A site built from both strand and helix poses a double chemical problem: a binder must satisfy polar groups that would otherwise hydrogen-bond to water, while fitting its side chains to an uneven surface of charged and nonpolar residues. The target here is a type II toxin-antitoxin system RelE/ParE family toxin from Sphingomonas, and the binder is a nanobody.

Target sequence: MPRLIWSEASLRDIGGINDFLTKENPQAAARIASGIKSTVLRLLDYPRVGRALGERFRVLGVRTTPYVIIYRLRDGDVEIARIRHGSENWLAEVEGPL

Starting nanobody: QLQLVETGGGLVKPGGSLRLSCVVSGFSVNSGTMAWVRQAPGKELEWVSSIIPAIGLIYYEDSVKGRFTISTDNAKNTLYLQMSSLKPEDTAVYYCARTNVFNRYGEYDHWGQGTQVTVSS

Predicted complex (target, then binder):
């Protein structure tokens, strides 16, 4: 079973989503939190289930929500890089200059 | 300004139970990853359990799985570790800790003072 590593950015993403939704739509907040949790746990069982995104990342949607998990496989671990709303231009943000 | 204060340790017989508490001030238990780590005499720090309270994600070290339960109470800004079926090898100083980066080894940015748990007949 691979280990699950969270980047600082992904923890900020979760915090921001939770803060926004708890204030604006508390029922959605609980559902989205549960969806993120179950999707992350699926990655521990099936690390390659997300579609490839470039050479380094993979993307997996959180079912029944507009959110996606951007992650990579590194040294046998699953590293969560970002959790973003699918309507945001996150592809441009992850393709920034190297 | 940031403080984590552990309580609830003590002396307990094998098979017994304890509940550790970690009262947090200066930040929210919901703002990242919270963990329990322990250090037995003469040993390295050992990760015990982690929780990301914002999504309810919980993970345990294999030797404590099924015996220990990590939880939070956001209203009291408190992290808990309910320990049961305690064994002599659980004897350690237990620390609560915070991290912005979840990692299997020692990347914790804030620590409590620790609470001693001793399991002995």
């Amino acid at each position: 079973m691979p280990r699950l590593i969270w980047s600082e950015a992904s923890l900020r993403d979760i915090g921001g989503i939770n803060d926004f939704l708890t204030k604006e739509n508390p029922q959605a907040a609980a559902r989205i939190a549960s969806g993120i949790k179950s999707t992350v746990l699926r990655l521990l069982d099936y690390p390659r289930v997300g579609r490839a995104l470039g050479e380094r990342f993979r993307v997996l949607g959180v079912r029944t929500t507009p959110y996606v998990i951007i992650y990579r496989l590194r040294d046998g671990d699953v590293e969560i890089a970002r959790i973003r709303h699918g309507s945001e231009n996150w592809l441009a943000e992850v393709e920034g200059p190297l | 300004q940031l403080q984590l204060v552990e309580t609830g340790g003590g002396l307990v017989k094998p098979g017994g139970s304890l509940r550790l508490s970690c009262v947090v001030s200066g930040f929210s238990v919901n703002s990242g990853t919270m963990a329990w780590v322990r250090q037995a005499p003469g040993k390295e720090l050992e990760w015990v359990s982690s929780i990301i309270p914002a999504i309810g994600l919980i993970y345990y070290e294999d030797s404590v799985k099924g015996r220990f339960t990590i939880s939070t109470d956001n209203a009291k800004n408190t992290l808990y570790l309910q320990m049961s079926s305690l064994k002599p090898e659980d004897t350690a100083v237990y620390y609560c800790a915070r991290t912005n980066v979840f990692n299997r080894y020692g990347e914790y940015d804030h620590w409590g003072q620790g609470t001693q748990v001793t399991v002995s007949s």

Residues are numbered sequentially along each chain, not by an antibody scheme, and all edits are in the binder. Every structure and binding outcome below comes from computation rather than experiment.

## Step 1: I55L+L57W

The predicted annotation for I55L+L57W is affinity-neutral. In CDR2, Leu55 keeps the contacts of Ile55 with target Trp6, Ala33 and Ile36 and adds Ile14. Trp57 retains target Lys37 and Leu41 and extends to Leu4, Trp6 and Val40. Binder Gly56, however, loses its backbone hydrogen bond to target Lys37, which may offset the wider packing. The starting design is retained.

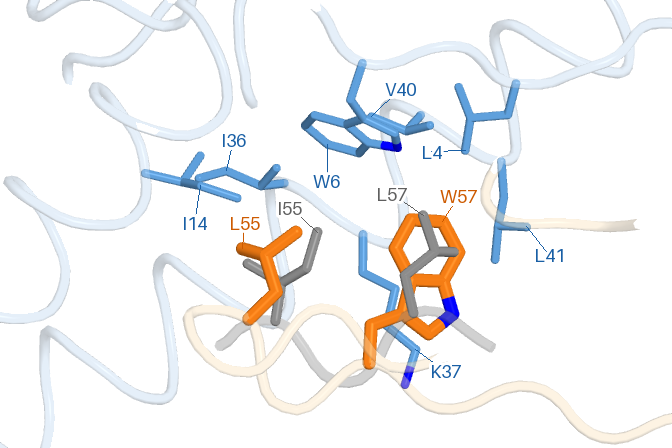
I55L+L57W near target Trp6, Ile14, Lys37 and Leu41, with old side chains gray, new ones orange and target residues blue. Here and below, any dashes link polar atoms that lie close in one sampled model; some don't hold up in repeat predictions, and the text doesn't count them.

## Step 2: N100L

I would call N100L neutral for predicted binding. Asn100, in CDR3, only grazes target Trp6 and Leu11, whereas leucine rests against Glu8 and forms a main-chain hydrogen bond with Trp6. These contacts bring no clear advantage, and the edit is not kept.

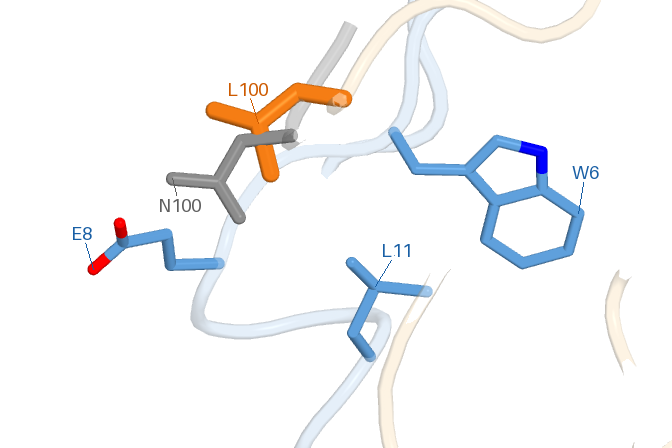
N100L near target Trp6, Glu8 and Leu11, with the old binder laid onto the new pose.

## Step 3: I52D

In modelled binding, the I52D variant is severely impaired. Ile52, in CDR2, lies against target Trp6, but the aspartate variant cannot be placed reliably. A carboxylate is costly to strip of water and is probably a poor partner for the indole surface.

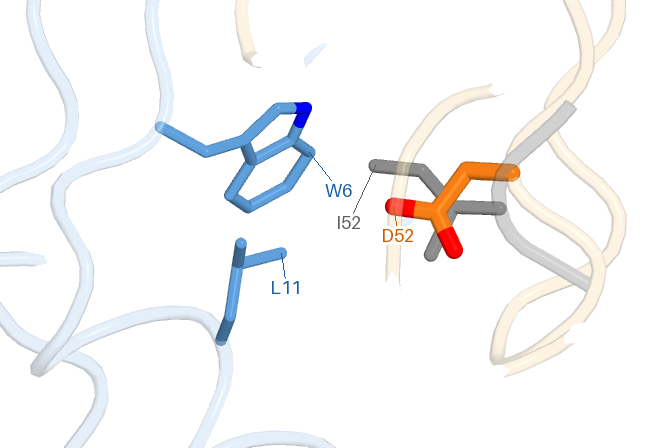
I52D near target Trp6 and Leu11.

## Step 4: S31F

S31F is predicted to be strongly affinity-enhancing. Ser31, in CDR1, has no persistent contact, whereas phenylalanine lies across target Arg12, Gly15, Gly16 and Asp19. The glycines plausibly leave a flat patch of helix that suits an aromatic ring. Nearby, binder Asn30 gains hydrogen bonds to target Asn18 and Asp19, and the backbone of binder Ala54 bonds to that same Asn18. This becomes the best design so far.

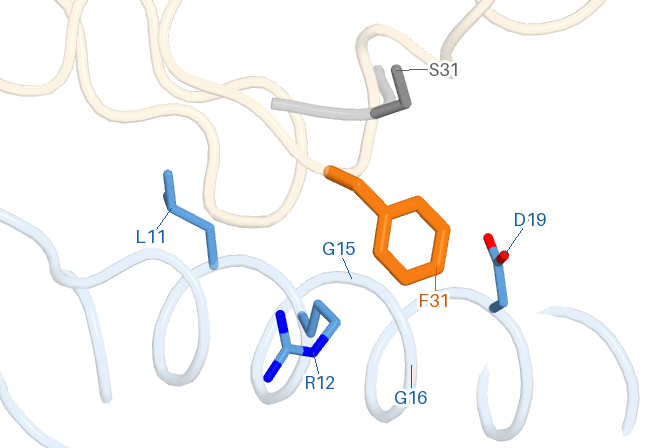
S31F near target Arg12, Gly15, Gly16 and Asp19.

## Step 5: V101D+Y105E

I would count V101D+Y105E a loss for predicted binding. Both original CDR3 residues lean on target Arg3. Asp101 keeps that contact and adds a salt bridge, while Glu105 makes no lasting contact. The ion pair may not repay the cost of desolvation and the lost tyrosine packing, although the edits cannot be judged separately.

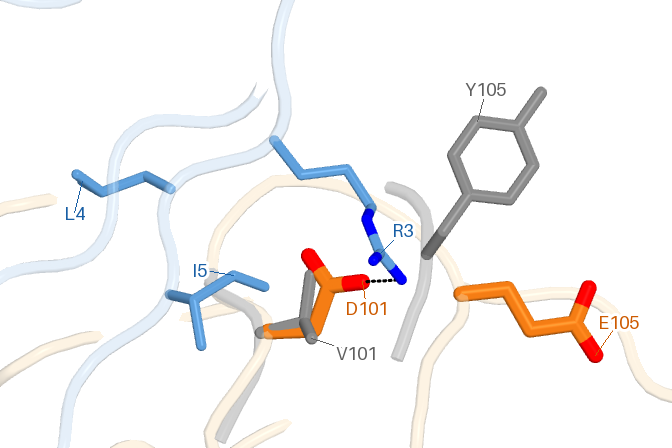
V101D+Y105E near target Arg3, Leu4 and Ile5.

## Step 6: N100L

With Phe31 now in the binder, the N100L variant is greatly impaired in computed binding. Here Asn100 already pairs its backbone with that of target Trp6. Leucine trades this bond for contact with target Glu8, and binder Tyr105 leaves target Arg3. The contrast with step 2 suggests that an edit's effect depends on how the loop is already seated.

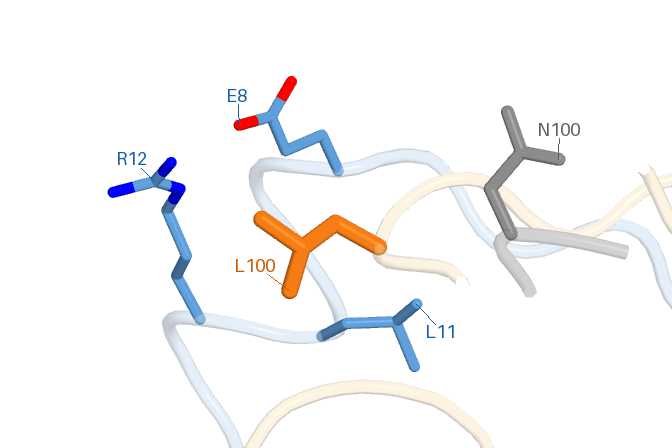
N100L near target Glu8, Leu11 and Arg12, with the old binder laid onto the new pose.

## Step 7: F31S+V101L

The computed annotation for F31S+V101L is strongly affinity-reducing. Ser31 gives up the ring's helix contacts and merely brushes target Leu11, and the hydrogen bonds gained in step 4 disappear. Binder residue 101 moves from target Arg3 to Ile5. Given step 4, the reversion probably explains much of the loss.

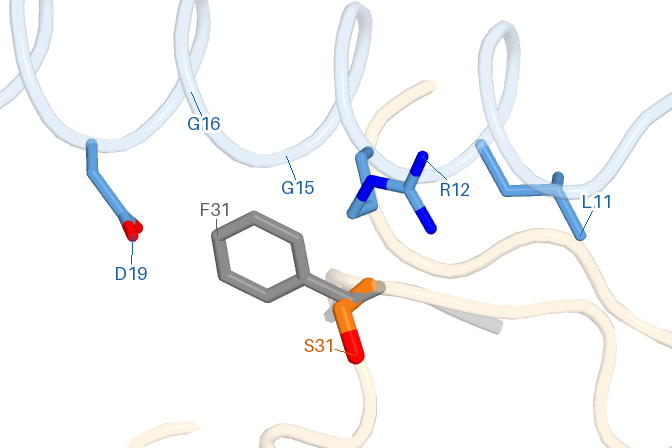
F31S near target Leu11, Arg12, Gly15, Gly16 and Asp19.

## Step 8: F31G

I would call F31G a heavy loss for predicted binding. Like serine, glycine only skims target Leu11, and binder Asn30 again loses its bonds to target Asn18 and Asp19. This single edit supports the inference that the ring holds CDR1 against the helix.

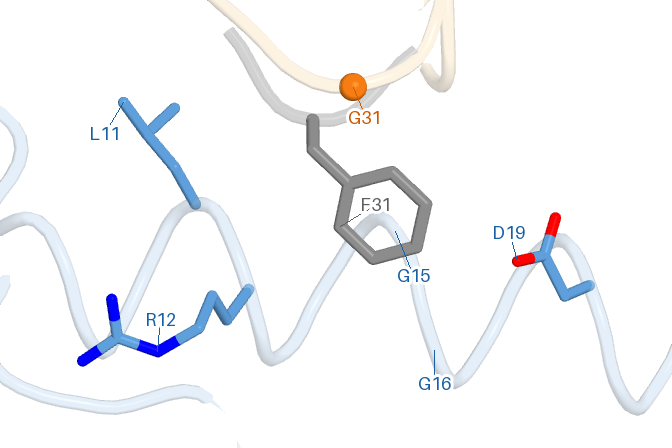
F31G near target Leu11, Arg12, Gly15, Gly16 and Asp19.

## Step 9: T33P

Modelled binding of the T33P variant is impaired. Thr33, in CDR1, scarcely reaches target Trp6 and Leu11. Proline engages Leu11, but binder Phe31 exchanges target Arg12 and Gly16 for Asn18, and binder Asn30 loses its bond to target Asp19. Proline's constrained backbone may distort the loop.

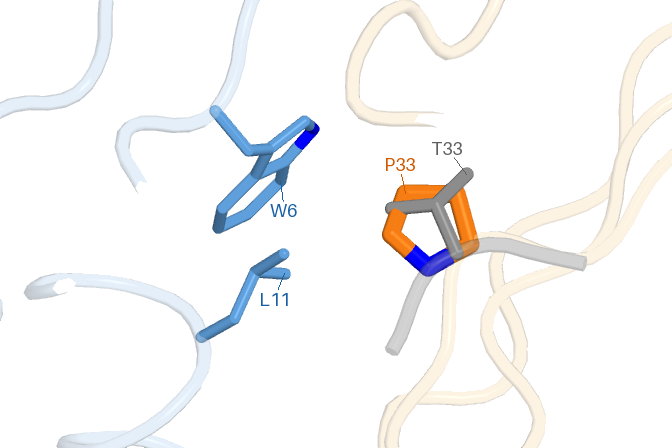
T33P near target Trp6 and Leu11.

## Step 10: I52M

I52M is expected to be affinity-reducing. Methionine still meets target Trp6, but binder Asn30 loses its hydrogen bonds and binder Phe31 loses target Gly16. A new bond from binder Asn100 to target Glu8 apparently does not compensate. The branched shape of isoleucine may matter as well as its hydrophobicity.

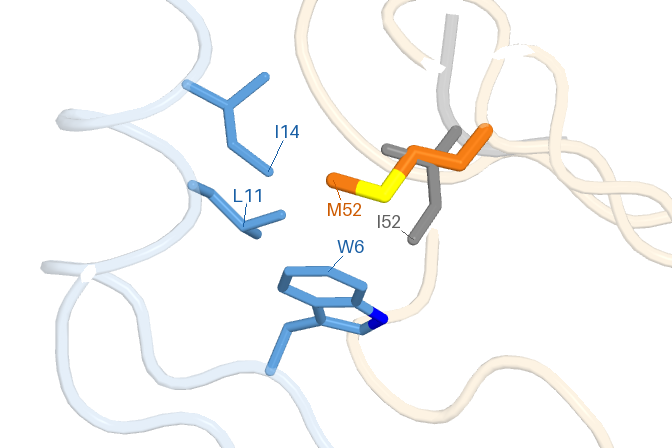
I52M near target Trp6, Leu11 and Ile14.

## Step 11: F102N

I would judge F102N a setback for computed binding. Phe102, in CDR3, both rests on target Leu4 and pairs with its backbone. Asparagine does neither and contacts target Trp6 instead, suggesting that the ring helps align the loop with the strand.

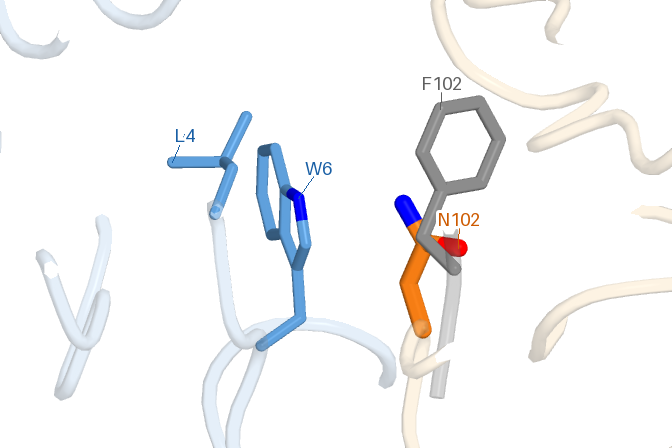
F102N near target Leu4 and Trp6, with the old binder laid onto the new pose.

## Step 12: I55E

In predicted binding, the I55E variant is severely impaired. Ile55 nestles among target Trp6, Ile14, Ala33, Ile36 and Lys37, while glutamate yields no dependable model of the complex. Burying a charge in this largely nonpolar pocket is the likely penalty, despite the nearby lysine.

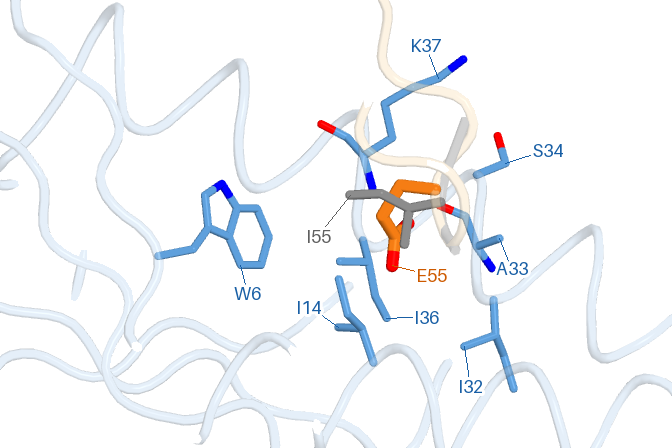
I55E near target Trp6, Ile14, Ala33, Ile36 and Lys37, with the variant laid onto the earlier design's pose.

## Step 13: G56Y

The predicted annotation for G56Y is affinity-reducing. Gly56, in CDR2, makes marginal contact with target Lys37, and tyrosine only grazes Ala33 and Lys37. In CDR3, Val101 loses target Arg3 and Asn103 loses its hydrogen bond to the backbone of target Pro2. The local contacts do not explain these changes.

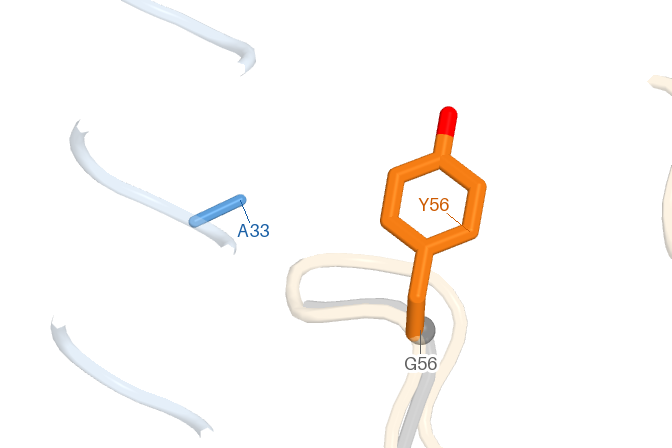
G56Y near target Ala33.

## Step 14: T33W

I would count T33W a loss for modelled binding. Tryptophan engages target Trp6, which threonine hardly reaches, but the binder shifts. CDR3 loses its backbone pairing with target Leu4 and Trp6, and binder Val101 leaves target Arg3. The new indole is probably too bulky for the original arrangement.

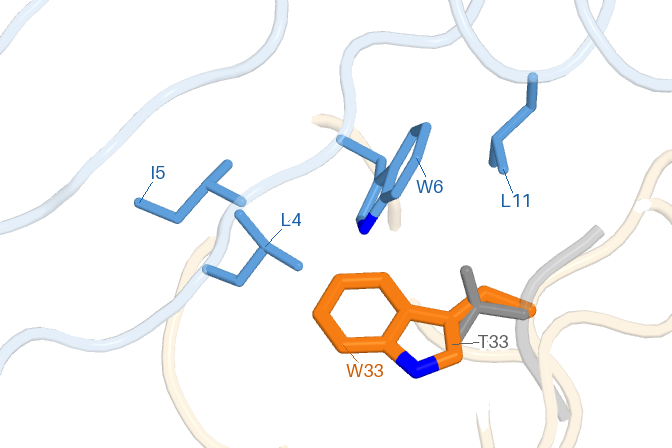
T33W near target Leu4, Ile5, Trp6 and Leu11.

## Step 15: N30S+T33I

Predicted binding of the N30S+T33I variant is improved. Ile33 fits against both target Trp6 and Leu11, whereas Ser30 forfeits the hydrogen bonds to target Asn18 and Asp19. Elsewhere, binder Asn103 gains a bond to the backbone of target Leu4, while binder Ile55 loses target Ile14. Isoleucine, branched like threonine but nonpolar, plausibly fills the gap without crowding, though neither edit is tested alone. Both are carried forward into the best design so far.

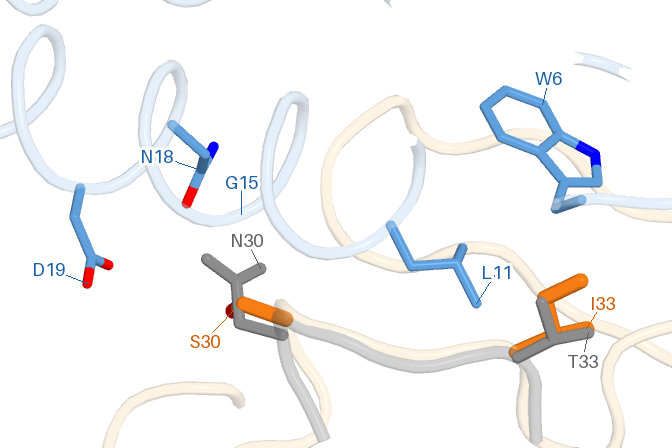
N30S+T33I near target Trp6, Leu11, Asn18 and Asp19.

## Step 16: N100L+F102I

N100L+F102I is computed to be strongly affinity-reducing. Backbone pairing with target Trp6 and Leu4 is lost: Leu100 lies against target Glu8, and Ile102 only brushes target Ile5 and Trp6. The binder shifts, and its Phe31 loses target Gly16 and Asp19. Steps 6 and 11 suggest that both edits could contribute.

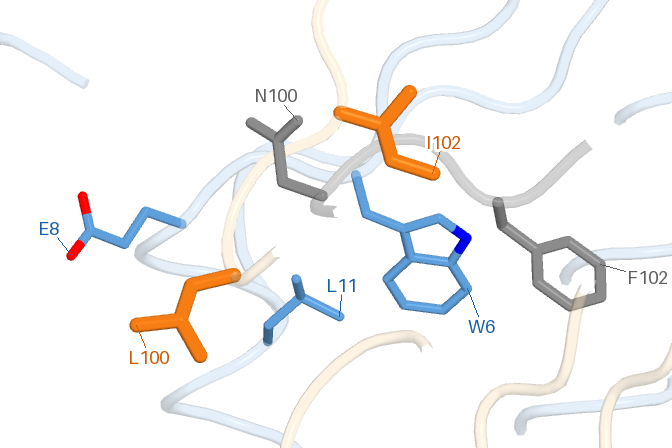
N100L+F102I near target Trp6, Glu8 and Leu11, with the old binder laid onto the new pose.

## What the predictions favor

The best design overall carries N30S+S31F+T33I. It is predicted to bind far better than the starting nanobody, and its interface is modelled with confidence.

Final sequence: QLQLVETGGGLVKPGGSLRLSCVVSGFSVSFGIMAWVRQAPGKELEWVSSIIPAIGLIYYEDSVKGRFTISTDNAKNTLYLQMSSLKPEDTAVYYCARTNVFNRYGEYDHWGQGTQVTVSS

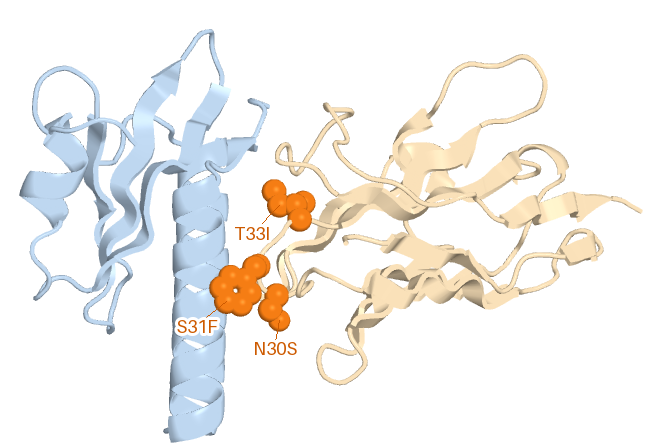
The final complex, with the target pale blue, the binder pale orange and the side chains of N30S+S31F+T33I as orange spheres.

The predictions favor an aromatic ring at binder position 31, lying over target Gly15 and Gly16. Around target Trp6 they favor branched nonpolar side chains, with isoleucine at binder positions 33, 52 and 55, flanked by a small Gly56 and a hydrophobic residue at 57. Along the target strand they favor binder Asn100 and Phe102, whose backbones pair with target Trp6 and Leu4, while neighboring CDR3 residues cover target Arg3.

They disfavor acidic residues at binder positions 52 and 55, or at 101 and 105 together, along with small residues at 31, proline or tryptophan at 33, methionine at 52 and tyrosine at 56. The hydrogen bonds of binder Asn30 appear dispensable, whereas the models favor keeping the helix packing and strand pairing intact over adding an isolated contact.